# Side-chain swaps in an antibody Fv against a bacterial AMMECR1 domain-containing protein

The target is a bacterial AMMECR1 domain-containing protein: MSRSVLLQLARDSIQEVLEMKRTIDKSALLNEHPLLNEKIATTVNIYISDELRGSFTSKEATKSLLEDIVYNAKKSAFEDKSFTPLTTSEYLSCEIELLLNTPDGVMSEKDPAILKD

The starting Fv, with its heavy chain (HC) and light chain (LC) each numbered sequentially: VH: QVQLVESGGGVVRPGRSLRLSCAASGFTFSEFAMNWVRQAPGKGLEWVAYISKLGNKIYYRDSVKGRFTISRDDSKNTLYLQMNSLRTEDTAVYYCARGGLIPNPETGELEYSVVWGLGTTVTVSS VL: DIVMTQSPLSLSVTPGEPASISCRSSQSLDDDFGFSYLDWYLQKPGHSPQLLIYLASERASGVPDRFSGSGSGTEYTLKISRVEAEDVGVYYCMQGATTTSTFGQGTKLEIK

Co-folded model of the target and the binder:
């Protein structure tokens, strides 16, 4: 199963923090996927064993889709006050859900755990 | 005890190849990104290459792109650097390094930890 | 590539006195969250480097609290409140803010 560019972006955003290294090339992504420049508000949800482990939702579509996903992925993983910051072990075991508020309705995508027990 | 041990260095003429290995022990190798960093004699540190924990993100310094290949074999807990078309300016001690966030065993809070190997010497001379 | 410029390139300090090392980057090391992707390393004579500071200001495990880091954007500082003999070596800043990490030139610290 291949991962969408949107789910890959969410994954990469969390990984940057865990590895203390920025790896996302925003210019290259925007050139390759111009639709990432559209203003679309998103929600990023993180689950472990079907239980919510982190969440963040944009109130307004004020950022590009690229920027919104990067921000919300990092917020949901590390700055959701209902939870502790996500660890590497949890990141490898988590599922990520991305919701997009498009003009045609809410679109949803899920990314399964990277490592299965 | 976390340990990184490099090997495969040596003396070679320009244009030849070497393969460096970095054997890891004392931690779950597959959970960490890895780096190669080099230091020419009497000079400063110079980052060479990076490979993510999943192996899906790989980056090189510009001067080695197309000549060097970083790879990892998680089943052998080993990091590799294949160095082709070696030049005199590649002469250095080569270190592998592990970085990542680790829970503090006393507090459980995440903190960044970096472990360096002892280095292996590569000399490229005619 | 981001150019990292350290100042001074060497300094000689009387034991017990403070030391300060600066690092400037050719572009901002900040992300959208306000994290500054700047590390400080110490390489003692004859040893591999060791991490002192990460994210500009966070002290690594086991590093004495006489070491502190500050800064954001393009300007960063490492301070040693009271230099000890064991602090001798070469200090490097390094940026992780792009896909191609870069180090500063190094600052050699010696004891008078």
């Amino acid at each position: 199963m291949s991962r969408s560019v949107l789910l890959q972006l969410a994954r990469d955003s969390i990984q940057e923090v865990l590895e203390m290294k920025r790896t996302i090339d925003k210019s290259a992504l925007l050139n390759e996927h111009p639709l990432l420049n559209e203003k679309i508000a998103t929600t990023v949800n993180i689950y472990i064993s079907d239980e919510l482990r982190g969440s963040f939702t944009s109130k307004e579509a004020t950022k590009s889709l690229l920027e919104d996903i990067v921000y919300n992925a990092k917020k949901s993983a590390f700055e959701d006050k209902s939870f502790t910051p996500l660890t590497t072990s949890e990141y490898l075991s988590c599922e990520i859900e991305l919701l997009l508020n498009t003009p045609d309705g809410v679109m949803s995508e899920k990314d399964p755990a990277i490592l299965k027990d | 005890q976390v340990q990184l041990v490099e090997s495969g260095g040596g003396v070679v003429r320009p244009g030849r190849s070497l393969r460096l290995s970095c054997a890891a022990s004392g931690f779950t190798f597959s959970e960490f990104a890895m780096n190669w960093v080099r230091q020419a004699p009497g000079k400063g540190l110079e980052w060479v290459a990076y490979i993510s924990k999943l192996g899906n993100k790989i980056y090189y310094r510009d001067s080695v792109k197309g000549r060097f290949t970083i790879s990892r074999d998680d089943s052998k807990n080993t990091l590799y650097l294949q160095m082709n078309s070696l030049r005199t300016e590649d002469t250095a001690v080569y270190y592998c390094a592990r970085g990542g966030l680790i829970p503090n065993p006393e507090t459980g809070e995440l903190e960044y930890s970096v472990v360096w190997g002892l280095g292996t010497t590569v000399t490229v001379s005619s | 590539d981001i150019v990292m410029t350290q100042s001074p390139l060497s300094l000689s300090v009387t034991p017990g006195e403070p030391a300060s090392i600066s690092c400037r980057s050719s572009q901002s090391l900040d992300d959208d969250f306000g994290f500054s992707y700047l590390d400080w390393y110490l390489q003692k004579p004859g040893h591999s480097p060791q991490l002192l500071i990460y994210l500009a200001s966070e002290r690594a495990s086991g590093v004495p609290d006489r070491f502190s880091g500050s800064g954001s954007g393009t300007e960063y500082t490492l301070k040693i409140s009271r230099v000890e003999a064991e602090d001798v070596g070469v200090y490097y800043c390094m940026q992780g803010a792009t896909t191609t990490s870069t180090f500063g030139q190094g600052t050699k610290l010696e004891i008078k």

Every structure and every effect on binding here comes from a computational prediction, not a measurement.

1. The first mutant carries LC A97->D in CDR-L3, where the alanine only grazes target R22. Here is what the swap does: it lowers predicted affinity, so the starting design stays. The mutant cannot be placed on the target with confidence, leaving it unclear why an acid fares poorly beside an arginine.

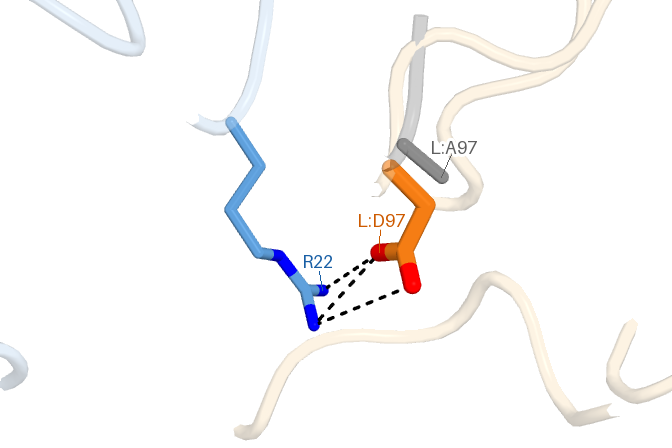
LC A97->D near target R22, with the old side chain in gray, the new one in orange and the target in blue. The close-ups each come from a single predicted structure, whose polar contacts are dashed; the text follows the consensus of the predictions, so the two can differ.

2. LC G96->S changes a CDR-L3 glycine whose backbone hydrogen-bonds to the backbone of target R22. Compared with the starting design, its predicted binding is far better, and it becomes the best design so far. Serine preserves that bond and also rests against target K21. The added contact may help, as may a loop made less flexible by losing a glycine.

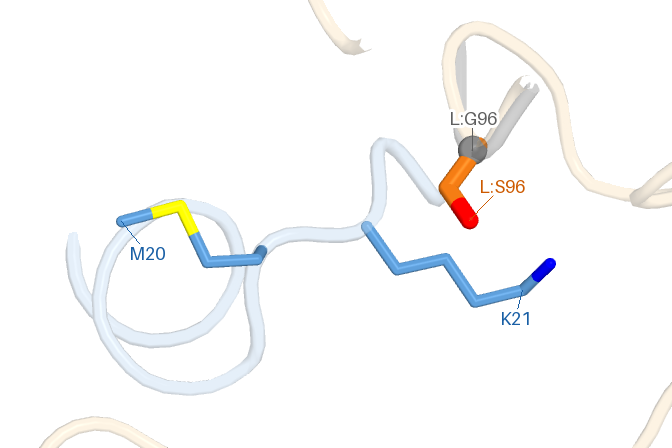
LC G96->S with target M20 and K21.

3. HC S52->F enlarges a CDR-H2 serine in faint contact with target Q15 and E19. Swap it in and the Fv ends up a much weaker binder in the prediction, so serine stays. No reliable model of the complex emerges, though one possibility is that a phenyl ring has no room here.

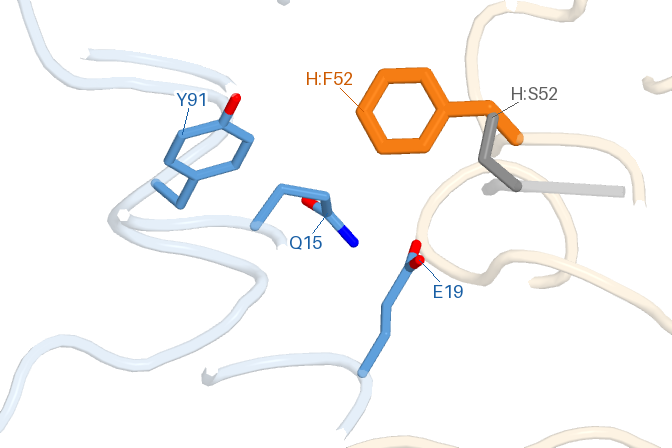
HC S52->F with target Q15, E19 and Y91.

4. LC T98->W replaces a CDR-L3 threonine whose backbone hydrogen-bonds to target K21. The swap sharply lowers computed affinity and is dropped. Tryptophan loses the bond and merely brushes target K21 and R22. Its bulk probably shifts the loop without providing useful packing in return.

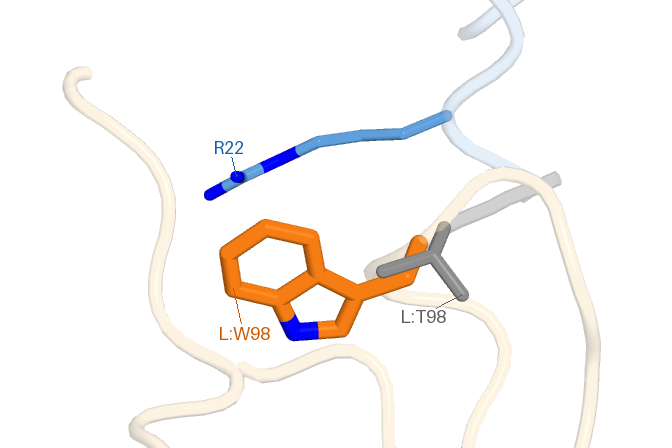
LC T98->W with target R22.

5. HC G100->M adds a side chain in CDR-H3, where glycine just reaches target L18. Against the best design so far, its modelled binding is judged far worse, and glycine is retained. The mutant's placement is too uncertain to read contacts from. The loop may need glycine's small size or its unusual backbone freedom.

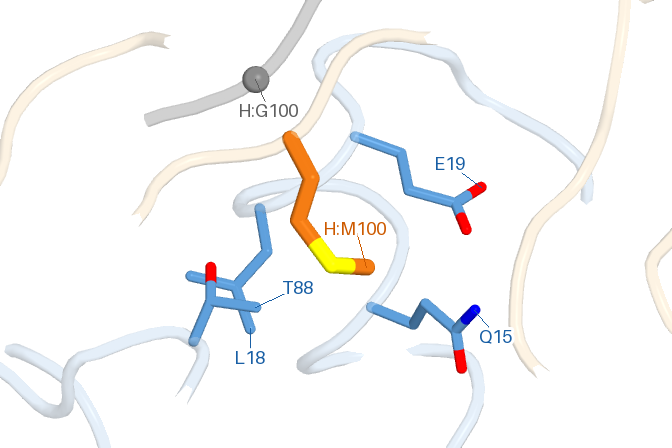
HC G100->M with target Q15, L18, E19 and T88.

6. HC L101->D alters a CDR-H3 leucine that lies against target V17, L18 and M20 and shares a backbone hydrogen bond with that same L18. With this swap, the Fv is predicted to be a far weaker binder, so leucine stays. Aspartate gives up those contacts to touch and hydrogen-bond with target T88, while HC L110 loses target P85. A charged group likely suits this hydrophobic patch much less than a well-fitted leucine.

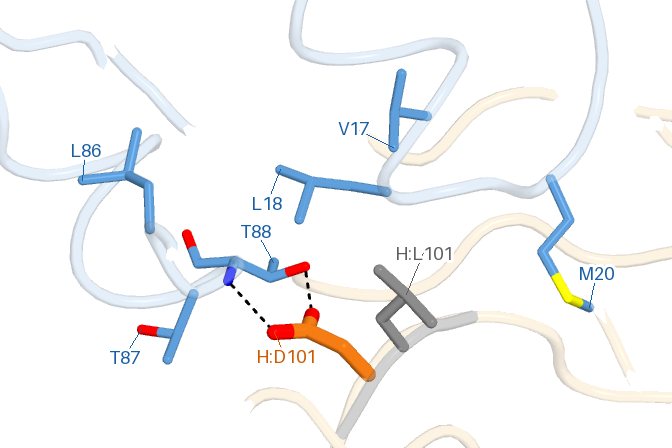
HC L101->D with target V17, L18, M20, L86, T87 and T88.

7. HC Y112->R replaces a CDR-H3 tyrosine that leans on target M20. The effect is a steep fall in predicted affinity, and the swap is discarded. There is no trustworthy structure to explain it. Methionine often packs well against aromatic rings, and a flexible, charged arginine may be a poor substitute.

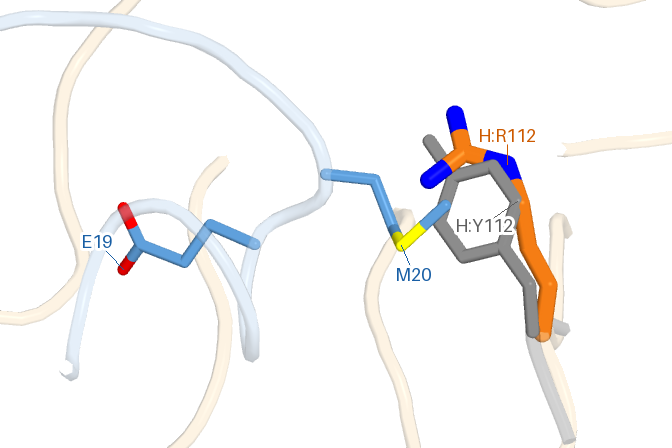
HC Y112->R with target E19 and M20.

8. HC L101->Y returns to the leucine that covers target V17, L18 and M20 and bonds to the backbone there. Set against the best design so far, its computed binding is far worse, so leucine again remains. The new contacts cannot be assigned confidently. Since both aspartate and tyrosine fare badly, the site seems to need leucine's size and shape as well as its nonpolar character.

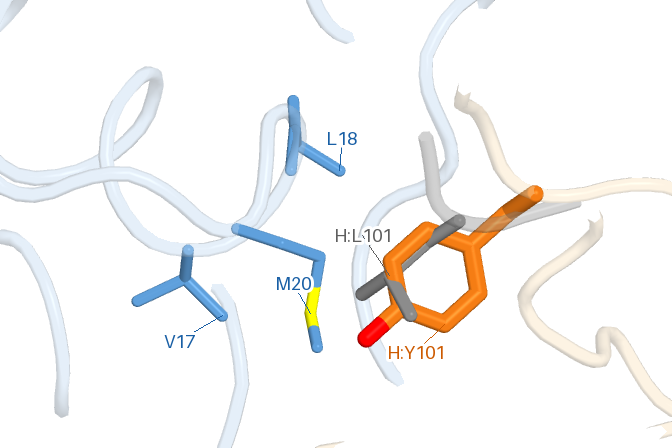
HC L101->Y with target V17, L18 and M20.

9. LC T99->S trims a CDR-L3 threonine that touches target T23 and hydrogen-bonds through its backbone to target K21. Swap it in and the Fv is expected to bind much like the best design so far, which stays unchanged. Serine keeps the bond, loses the packing and gains a backbone-to-backbone bond with target R22. Nearby, the LC A97 backbone bonds to target R22, while LC T98 loses its bond to target K21. These gains and losses appear to cancel.

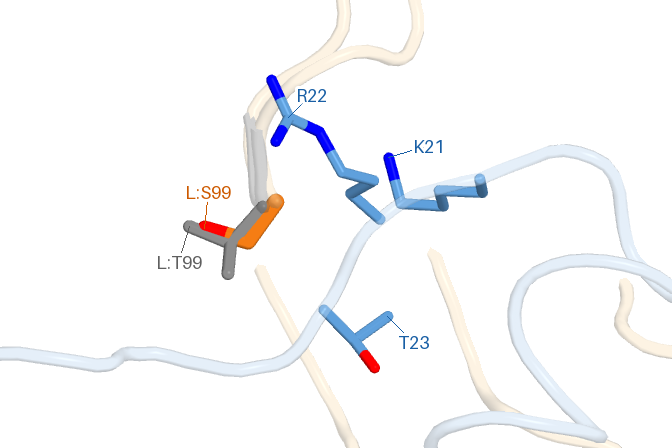
LC T99->S with target K21, R22 and T23.

10. HC A33->G removes the methyl group of a CDR-H1 alanine resting on target E19. This leaves predicted affinity essentially unchanged, and alanine is kept. Glycine hardly reaches target E19, but HC N56 gains hydrogen bonds to target D12 and Q15, and HC K57 settles against target D12. Either these compensate or the alanine contact matters little.

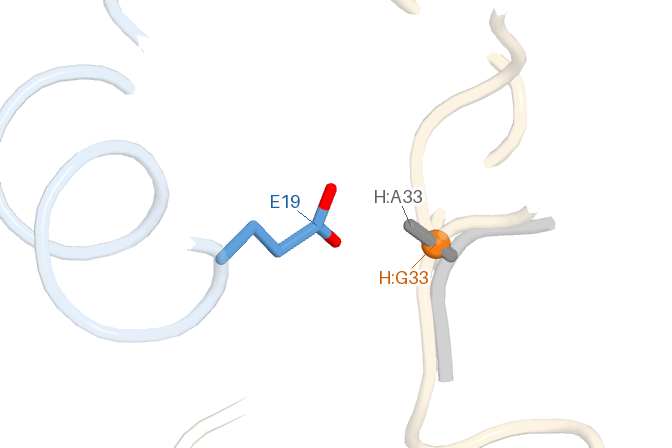
HC A33->G with target E19.

11. HC K57->N changes a CDR-H2 lysine that forms a salt bridge with target D12. Beside the best design so far, its predicted binding is judged far worse, and lysine stays. Asparagine only skims target D12, Q15 and T23, and the backbone bond from LC T98 to target K21 also disappears. A shorter, neutral side chain presumably cannot replace the charge pair.

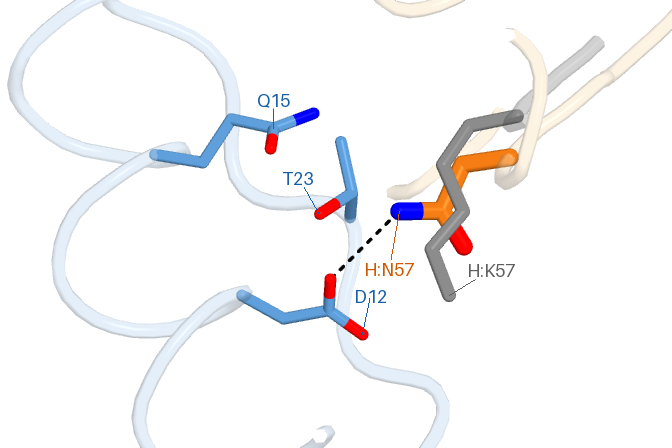
HC K57->N with target D12, Q15 and T23.

12. LC F33->W enlarges a CDR-L1 ring lying across the target's helical residues Y71, K74, K75 and E79. The Fv ends up a much weaker binder in the model, so phenylalanine is retained. Tryptophan keeps the other contacts but loses target K75. That modest change does not fully explain the large drop, although the wider ring may fit the surface less snugly.

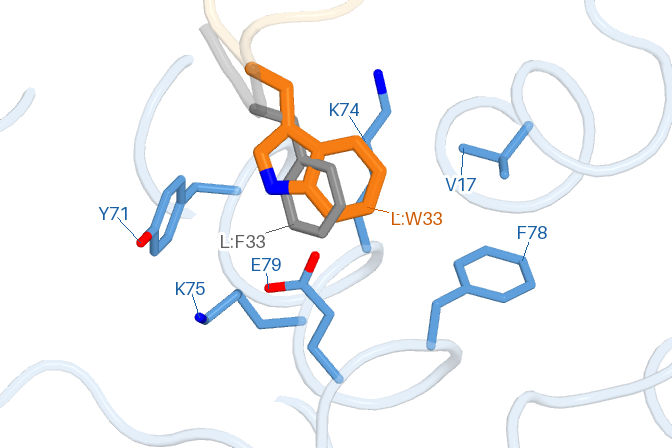
LC F33->W with target V17, Y71, K74, K75, F78 and E79.

13. HC E31->A shortens a CDR-H1 glutamate that sits against target T88. The swap lowers computed affinity and is not carried forward. Alanine is left with only marginal contact to that threonine, suggesting that this position needs a longer reach.

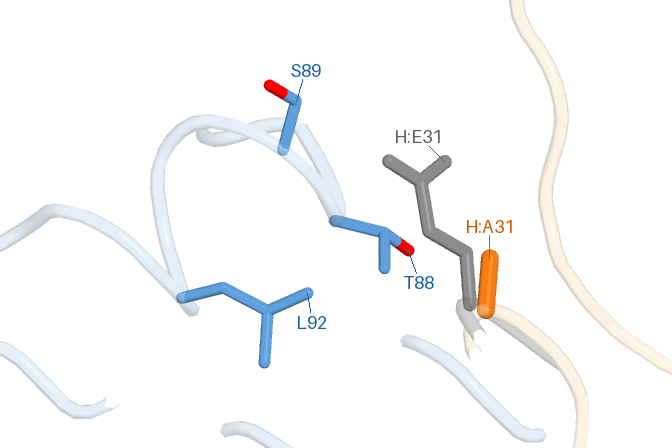
HC E31->A with target T88, S89 and L92.

14. HC L110->N puts a polar amide in place of a CDR-H3 leucine that contacts target P85. Relative to the best design so far, its modelled binding is far worse, so leucine stays. Asparagine touches target T87 instead, HC E31 reaches target L92, and the HC L101 backbone bonds to target T88. Meanwhile, HC K53 loses its salt bridge and backbone bond to target E19 and its contact with target T88. The leucine may therefore help seat the heavy chain as a whole.

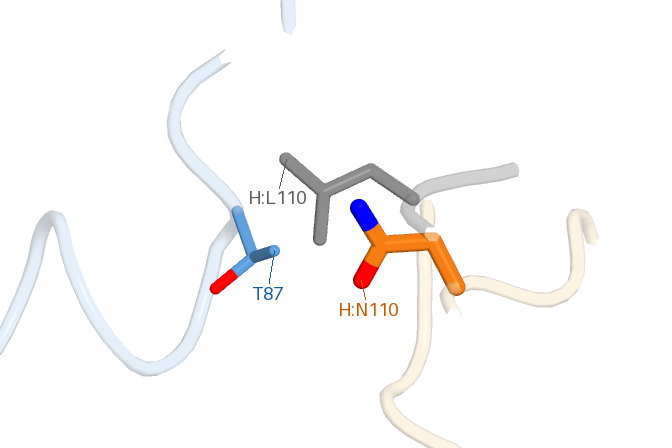
HC L110->N with target T87, the earlier binder superimposed on the new pose.

15. HC K53->F replaces a CDR-H2 lysine that lies against target E19 and T88, making both a salt bridge and a backbone hydrogen bond to the glutamate. Swap it in and the Fv is predicted to be a stronger binder, making this the best design so far. Phenylalanine keeps the backbone bond and nestles among target Q15, L18, E19, T88, Y91 and L92. HC N56 gains a hydrogen bond to target Q15 and HC P103 meets target T87, although LC T98 loses its bond to target K21. Filling this partly hydrophobic site probably outweighs the lost salt bridge.

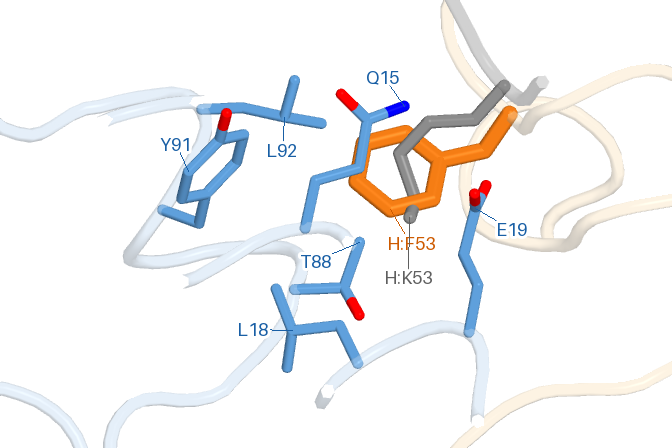
HC K53->F with target Q15, L18, E19, T88, Y91 and L92.

16. HC A33->R, made with HC F53 now in place, revisits the alanine touching target E19. The swap keeps predicted affinity about level and is not adopted. Arginine contacts the glutamate without forming a salt bridge, while HC Y59 touches target K21 and LC T98 regains its backbone bond to that lysine. With glycine and arginine both tolerated, side-chain identity seems to count for little here.

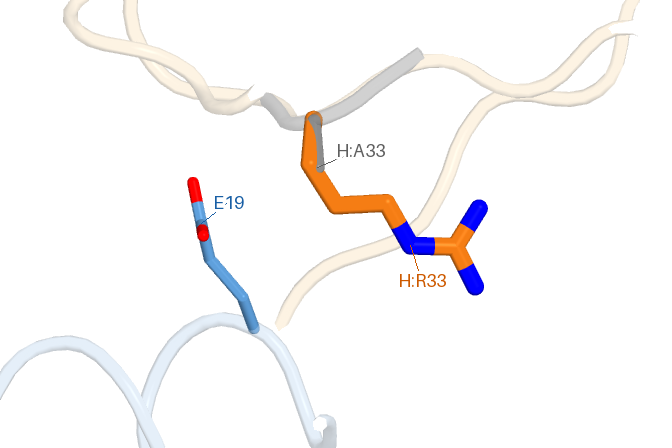
HC A33->R with target E19.

17. HC Y112->H puts a smaller ring in place of the tyrosine resting on target M20. Compared with the best design so far, its computed binding is judged about equivalent, and tyrosine stays. Histidine maintains the methionine contact. Taken with the arginine mutant, this suggests that an aromatic ring matters more than tyrosine's hydroxyl group.

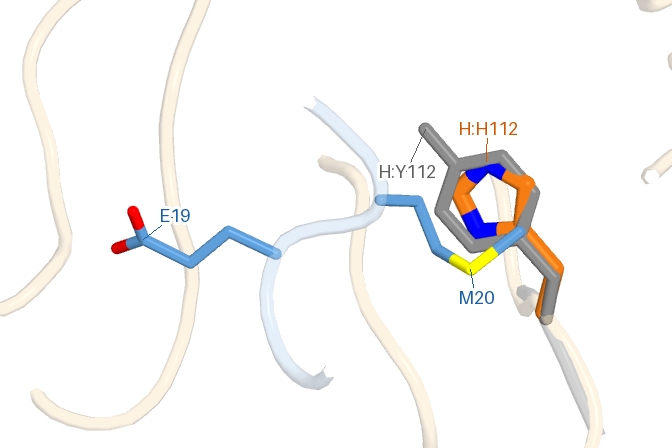
HC Y112->H with target E19 and M20.

The best design overall combines LC G96->S and HC K53->F. Its interface is modelled with confidence, and it is predicted to bind far better than the starting Fv.

Its sequence is: VH: QVQLVESGGGVVRPGRSLRLSCAASGFTFSEFAMNWVRQAPGKGLEWVAYISFLGNKIYYRDSVKGRFTISRDDSKNTLYLQMNSLRTEDTAVYYCARGGLIPNPETGELEYSVVWGLGTTVTVSS VL: DIVMTQSPLSLSVTPGEPASISCRSSQSLDDDFGFSYLDWYLQKPGHSPQLLIYLASERASGVPDRFSGSGSGTEYTLKISRVEAEDVGVYYCMQSATTTSTFGQGTKLEIK

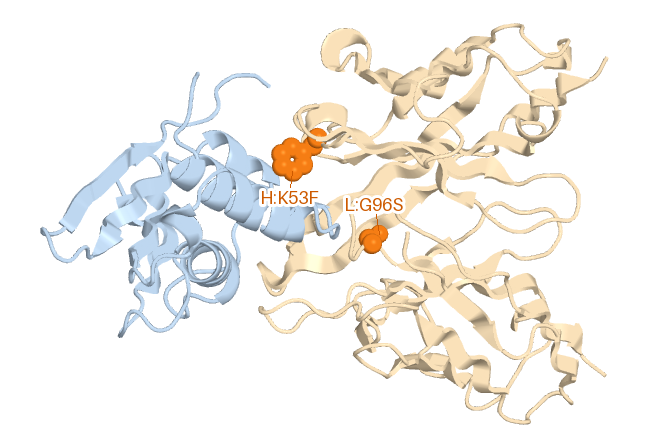
The final complex, with the target in pale blue, the binder in pale orange and the side chains from LC G96->S and HC K53->F as orange spheres.

The predictions favor a binder built around the target's stretch from V17 to T23. Its hydrophobic part calls for leucine at HC 101 and a ring, tyrosine or histidine, at HC 112, with LC Y37, Y54 and L55 also gathering around target M20. Target K21 and R22 are held in part by CDR-L3 backbone hydrogen bonds, and serine is much preferred to glycine at LC 96.

Around that core, the models favor phenylalanine at HC 53 against target L18, Y91 and L92, leucine at HC 110 against target F78 and P85, and phenylalanine at LC 33 along the helix bearing target Y71. Lysine at HC 57 pairs with target D12, and glutamate at HC 31 reaches target T88. LC D31 and D32 form salt bridges with target K74 and K26, though no mutant tests their worth.

The predictions argue against adding bulk at HC 52, HC 100, HC 101, LC 33 or LC 98, making the CDR-H3 leucines polar, or placing aspartate at LC 97 or arginine at HC 112. HC 33 and LC 99 accept the swaps tried without benefit. Light contact does not necessarily signal spare room, and the predicted value of a salt bridge depends on what replaces it: broad packing can repay its loss, whereas a short amide that scarcely reaches the target does not.